# A helical minibinder against a polyhydroxyalkanoic acid synthase

The starting design was an 88-residue, four-helix minibinder set against polyhydroxyalkanoic acid synthase from a Myxococcales bacterium. All structures and binding effects described here come from computation, not experiment.

Target sequence: MKISQNYPDLSHEELLRRFKARVDTLLGRYSDFISDRSWVTDTHLRGAGRGVKADLQVRGQRIDVEIKLPLLMRAFRGKVEVVVRRQLEQLAEDSSAAT

Starting design: SSELSEEERFLISLMKAYDEVRGSEVEAEIDSMIAAAGGNPSESDLAAIKRILRDAYRKMARVMGLPNPDEVAEKAADVIIEEIKAAQ

The binder's first helix lay across the target's Y30, F33, F76 and V83 and reached the loop residue R50. Its other helices gathered around the target segment from P70 to R77. Each round mutated the parent, meaning the best design up to that point, and was judged against it.

## The rim around target R50 and P70 to R77

In round 1, if the binder took on Y to F at position 18, its engagement with the target was predicted to be preserved. The helix 1 tyrosine had rested against target R50, P70, L72 and M73, and phenylalanine kept all but R50. The hydroxyl therefore appeared dispensable. The parent was retained.

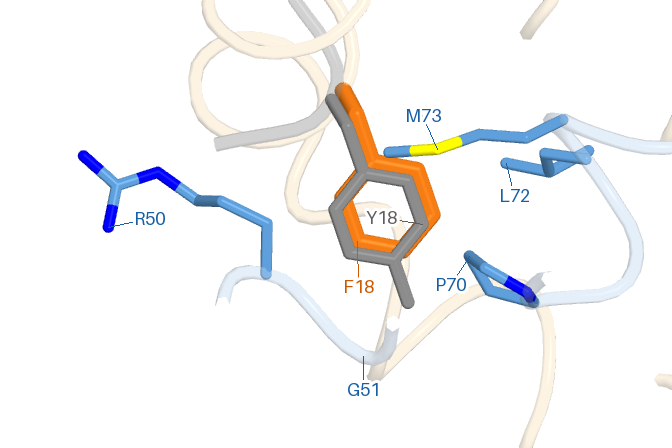
Y to F at position 18 beside target R50, P70, L72 and M73, with the old side chain gray, the new one orange and target residues blue. Throughout, dashed lines are the polar contacts of just the one model drawn; the text follows the consensus of the predictions, so the two can differ.

Round 2 combined K to R at position 16 with E to Q at position 83, and predicted binding was unchanged. Arginine lay against target F33 as lysine had. On helix 4, the neutral glutamine gave up the salt bridge to target R77 and only grazed R74. Neither mutation was kept.

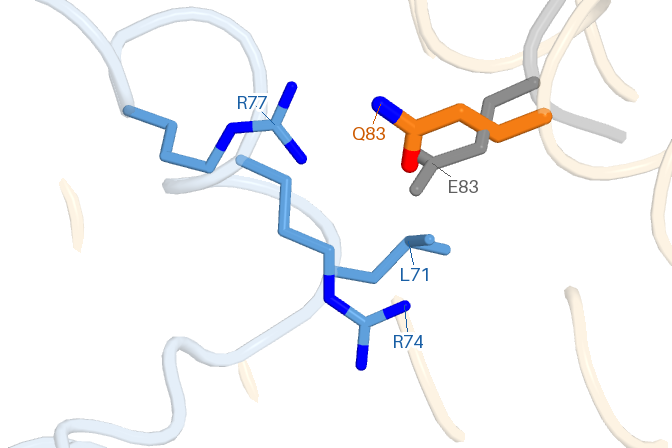
E to Q at position 83, with target L71, R74 and R77.

In round 3, E to A at position 27 seemed to leave predicted affinity intact. The helix 2 glutamate had contacted target P70, L71 and L72 and hydrogen-bonded to the backbone of both leucines. Alanine only touched L71, so those bonds may have contributed little net benefit. The parent stood.

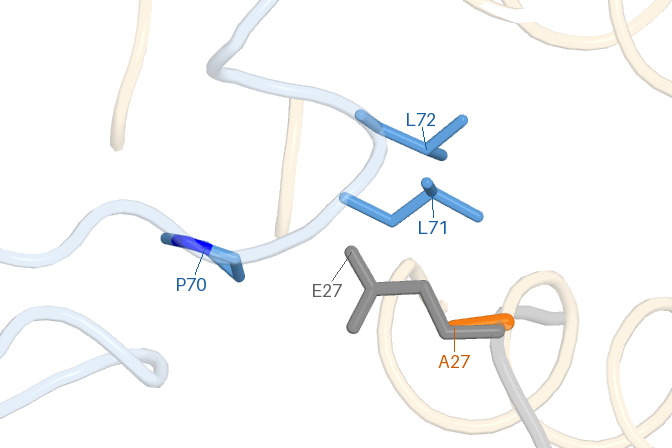
E to A at position 27, with target P70, L71 and L72.

## Helix 1 and the loop before it

Introducing M to L at position 15 in round 4 gave an improvement in predicted binding. Both side chains sat against target F33 and R50, so the contacts alone did not explain the gain. Leucine is branched and less flexible, and may have filled the site at a lower cost in conformational freedom. This design became the parent.

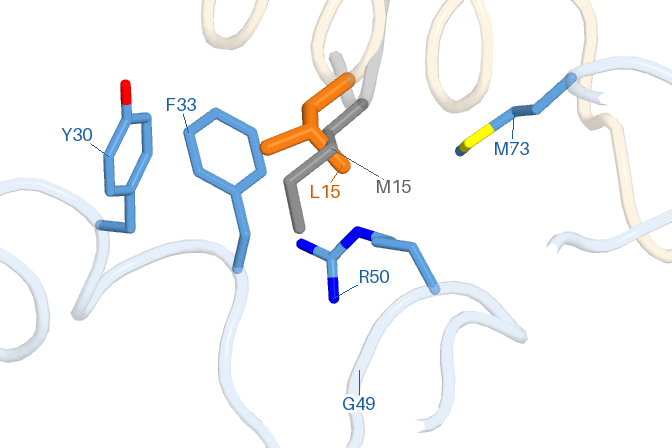
M to L at position 15, among target Y30, F33, R50 and M73.

With L to K at position 4 in round 5, the computed affinity stayed where it was. In the binder's opening loop, leucine had leaned on target R29, whereas lysine reached Q90 instead. This peripheral position apparently did not need a hydrophobic residue. The mutation was not kept.

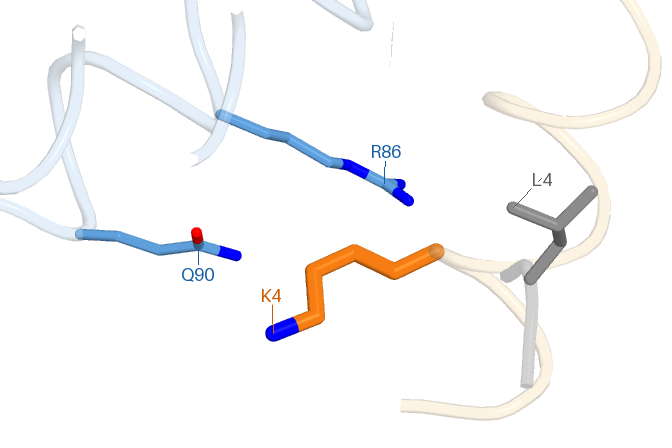
L to K at position 4 near target R86 and Q90, with the old binder overlaid on the new pose.

For round 6's variant, E to W at position 8, predicted affinity stayed level. In the current parent, the glutamate formed a salt bridge with target R29. Tryptophan instead met target L26, Y30 and Q87 and hydrogen-bonded to Q87, perhaps an even trade of charge pairing for buried surface. The parent was retained.

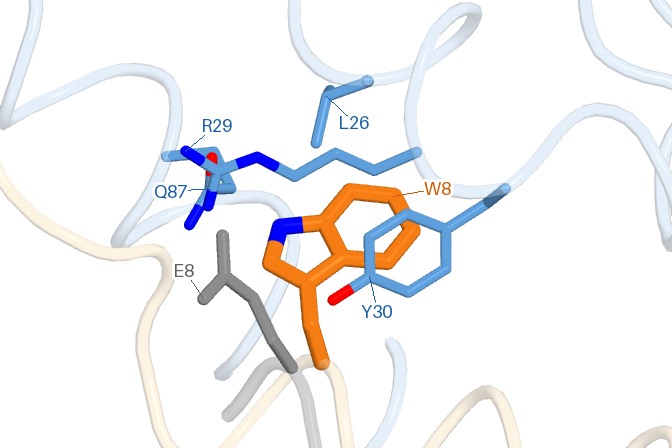
E to W at position 8, with target L26, R29, Y30 and Q87.

## Helices 1 and 2 along the target face

If the binder took on Y to W at position 18 and I to V at position 30, as in round 7, its engagement was expected to be preserved. Tryptophan kept target R50, L72 and M73 but not P70, and the smaller valine on helix 2 still reached target L71. Binder E27 lost its contacts with target P70 and L72, including the hydrogen bond to L72. Neither mutation was carried forward.

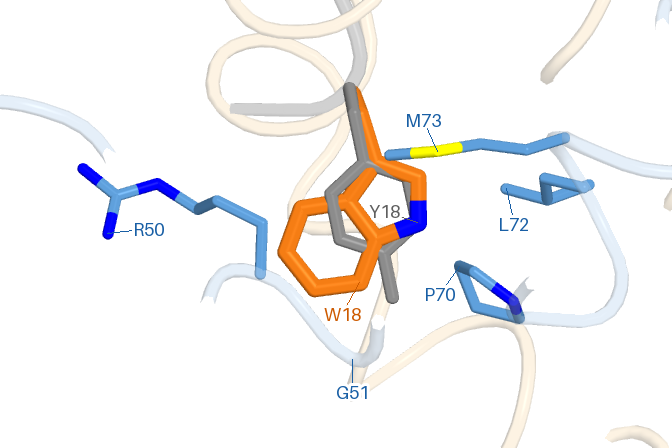
Y to W at position 18, with target R50, P70, L72 and M73.

Round 8 paired E to A at position 8 with I to N at position 12, and the binding prediction was unchanged. Alanine touched target R29 but could not form a salt bridge. The polar asparagine merely brushed target Y30, where isoleucine had nestled against Y30 and F33. Binder L4 also left target R29, and binder E7 lost its salt bridge to target R86. The contacts did not explain why these losses were tolerated, and the parent stood.

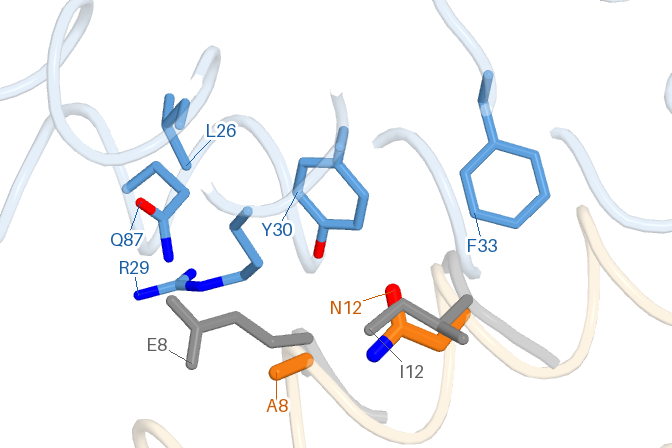
E to A at position 8 and I to N at position 12, with target R29, Y30 and F33.

In round 9, E to F at position 7 appeared to leave computed affinity intact. Glutamate had touched target V83 and paired with R86. Phenylalanine lay against both, its ring possibly compensating for the lost charge pair. It was not adopted.

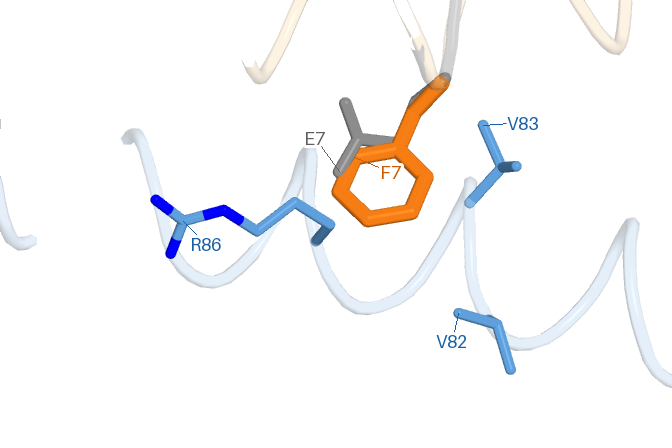
E to F at position 7, with target V82, V83 and R86.

## The target's P70 to R77 segment and its flanks

Introducing Y to G at position 57 and D to N at position 78 in round 10 gave no shift in predicted binding. The helix 3 tyrosine had hydrogen-bonded to the backbone of target L72 and contacted L72, A75 and F76. Glycine made no lasting contact, nor did either residue at position 78. Binder A56 and L66 gained target L72 and F76 respectively, perhaps offsetting the loss, while binder I80 left target R74 and A75. The parent was retained.

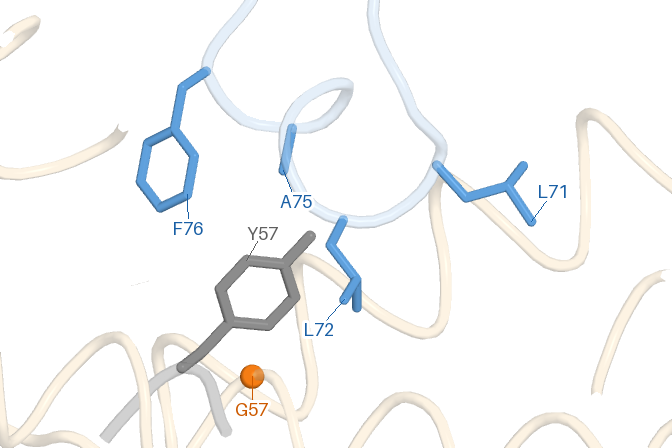
Y to G at position 57, with target L71, L72, A75 and F76.

With E to L at position 7 and E to P at position 27 in round 11, predicted affinity fell. Leucine exchanged the salt bridge to target R86 for contact with K79 and V82, keeping V83. Proline lost the glutamate's hold on target P70, L71 and L72. Elsewhere, binder L15 left target R50, and binder R22 came near that like-charged residue. Because phenylalanine at 7 and alanine at 27 had been tolerated, distortion of helix 2 by proline was a plausible cause, although neither mutation was tested alone. Both were discarded.

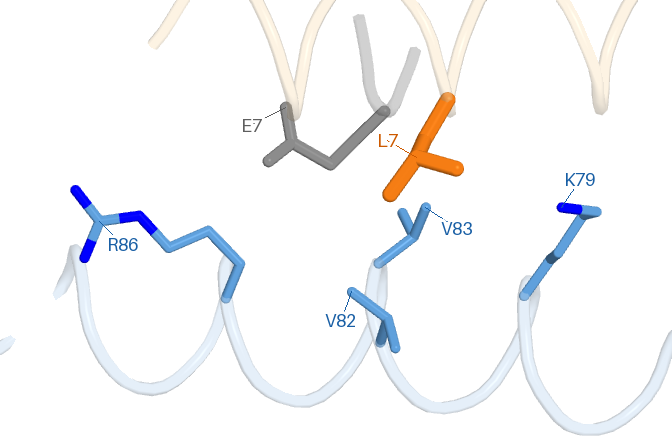
E to L at position 7, with target K79, V82, V83 and R86.

For the round 12 variant, I to L at position 30, modelled affinity stayed level. Leucine made only glancing contact with target L71, which isoleucine had met more fully. As with valine earlier, the exact aliphatic shape seemed to matter little. The parent stood.

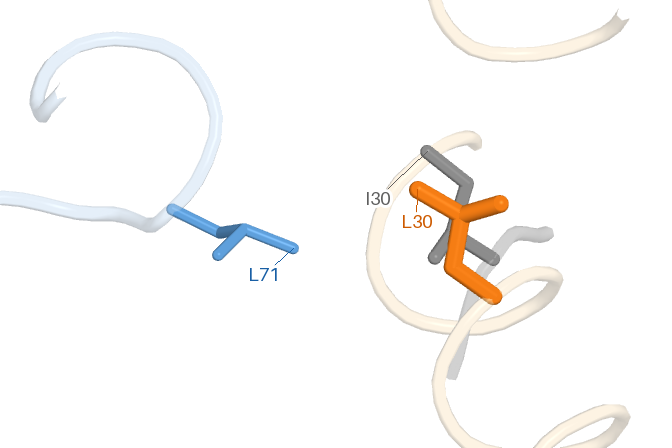
I to L at position 30, with target L71.

If the binder took on E to W at position 83, as in round 13, its engagement was predicted to be preserved. The parent's glutamate formed salt bridges with target R74 and R77, whereas tryptophan only skimmed R77. Together with the glutamine variant, this suggested that these charge pairs added little, perhaps because water competed for them. The mutation was not kept.

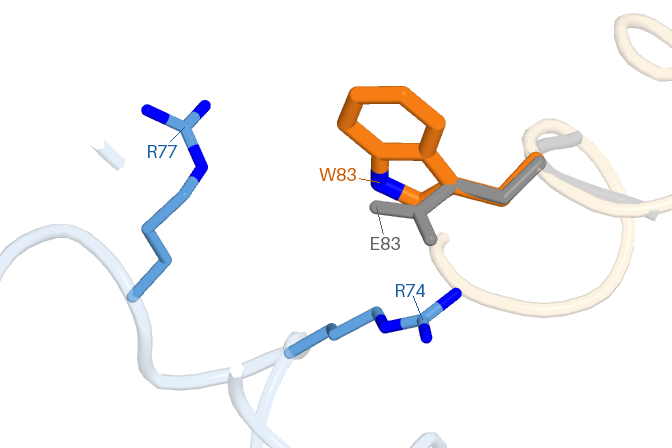
E to W at position 83, with target R74 and R77.

Round 14 made Y to L at position 57, and predicted binding improved. Leucine retained contact with target L72 but gave up A75, F76 and the backbone hydrogen bond. Binder A56 gained target L72, while binder I80 lost target R74. A compact aliphatic side chain may have let helix 3 fit around the target's leucine better than a bulky ring did. This design became the parent.

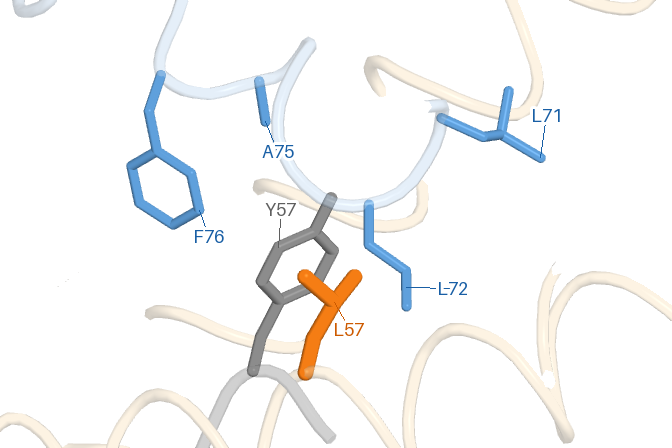
Y to L at position 57, with target L71, L72, A75 and F76.

In round 15, L to G at position 57 seemed to diminish predicted affinity. Contact from this position to target L72 vanished, and binder I30 lost target L71, although binder L66 gained target F76. The result agreed with round 10: glycine had roughly matched tyrosine, and leucine outperformed both, plausibly by supplying hydrophobic contact without excess bulk. L57 was retained.

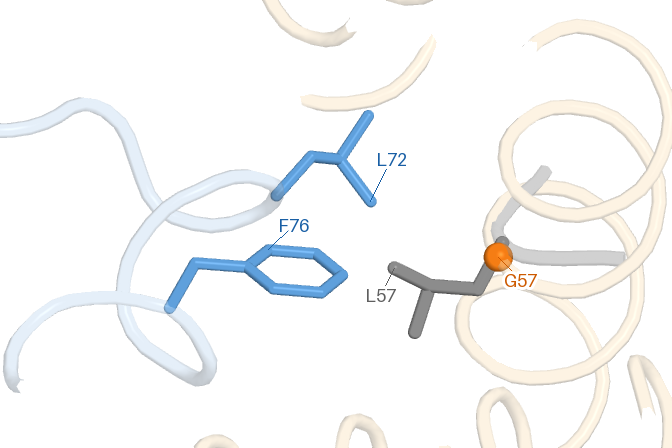
L to G at position 57, with target L72 and F76.

Introducing D to G at position 19 and E to D at position 27 in round 16 gave an improvement in predicted binding. Glycine surrendered the salt bridge to target R50 and scarcely met it, but binder L15 gained a backbone hydrogen bond to that residue. The shorter D27 kept the hydrogen bond to target L72 and lay against it, releasing P70 and L71. Shorter side chains may have allowed a closer approach, but the individual contributions were not separated. Both mutations were carried forward.

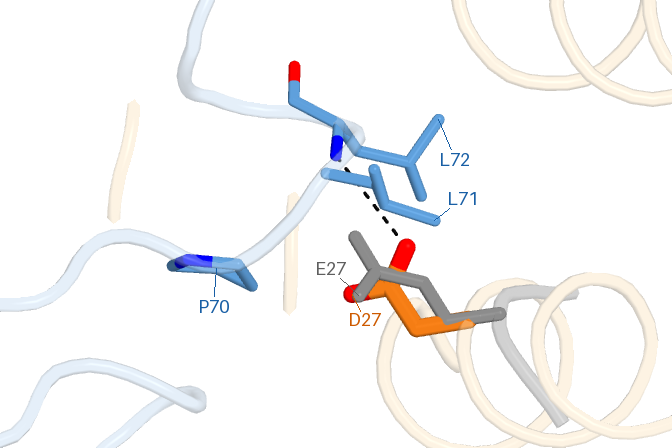
E to D at position 27, with target P70, L71 and L72.

## The interface as a whole

The round 16 design was the best overall, carrying L15, G19, D27 and L57. It was predicted to bind far better than the starting design, and its interface was modelled with confidence.

Final design: SSELSEEERFLISLLKAYGEVRGSEVDAEIDSMIAAAGGNPSESDLAAIKRILRDALRKMARVMGLPNPDEVAEKAADVIIEEIKAAQ

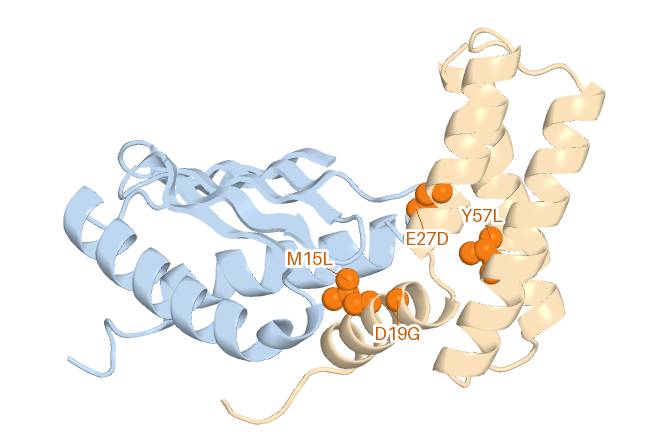
The final complex, with the target pale blue, the binder pale orange and side chains that differ from the start as orange spheres.

The predictions favored a hydrophobic enclosure for target L71 and L72, built from binder V26, I30, A56, L57, M60, I80 and I84, with leucine preferred to tyrosine or glycine at 57. On helix 1, they favored leucine over methionine at 15, facing target Y30, F33, R50 and M73. Binder F10, L11 and L14 covered target F76, V83 and M73 but were never varied. Position 18 accepted each aromatic residue tried.

Glycine at 19 and aspartate at 27 were favored as a pair, in a design with hydrogen bonds to target R50 and L72. Salt bridges from binder positions 7, 8 and 83 appeared optional, and large aromatic residues there brought no predicted gain. The changes to avoid were stripping the side chain from L57 and combining leucine at 7 with proline at 27, of which the proline in helix 2 was the likelier liability.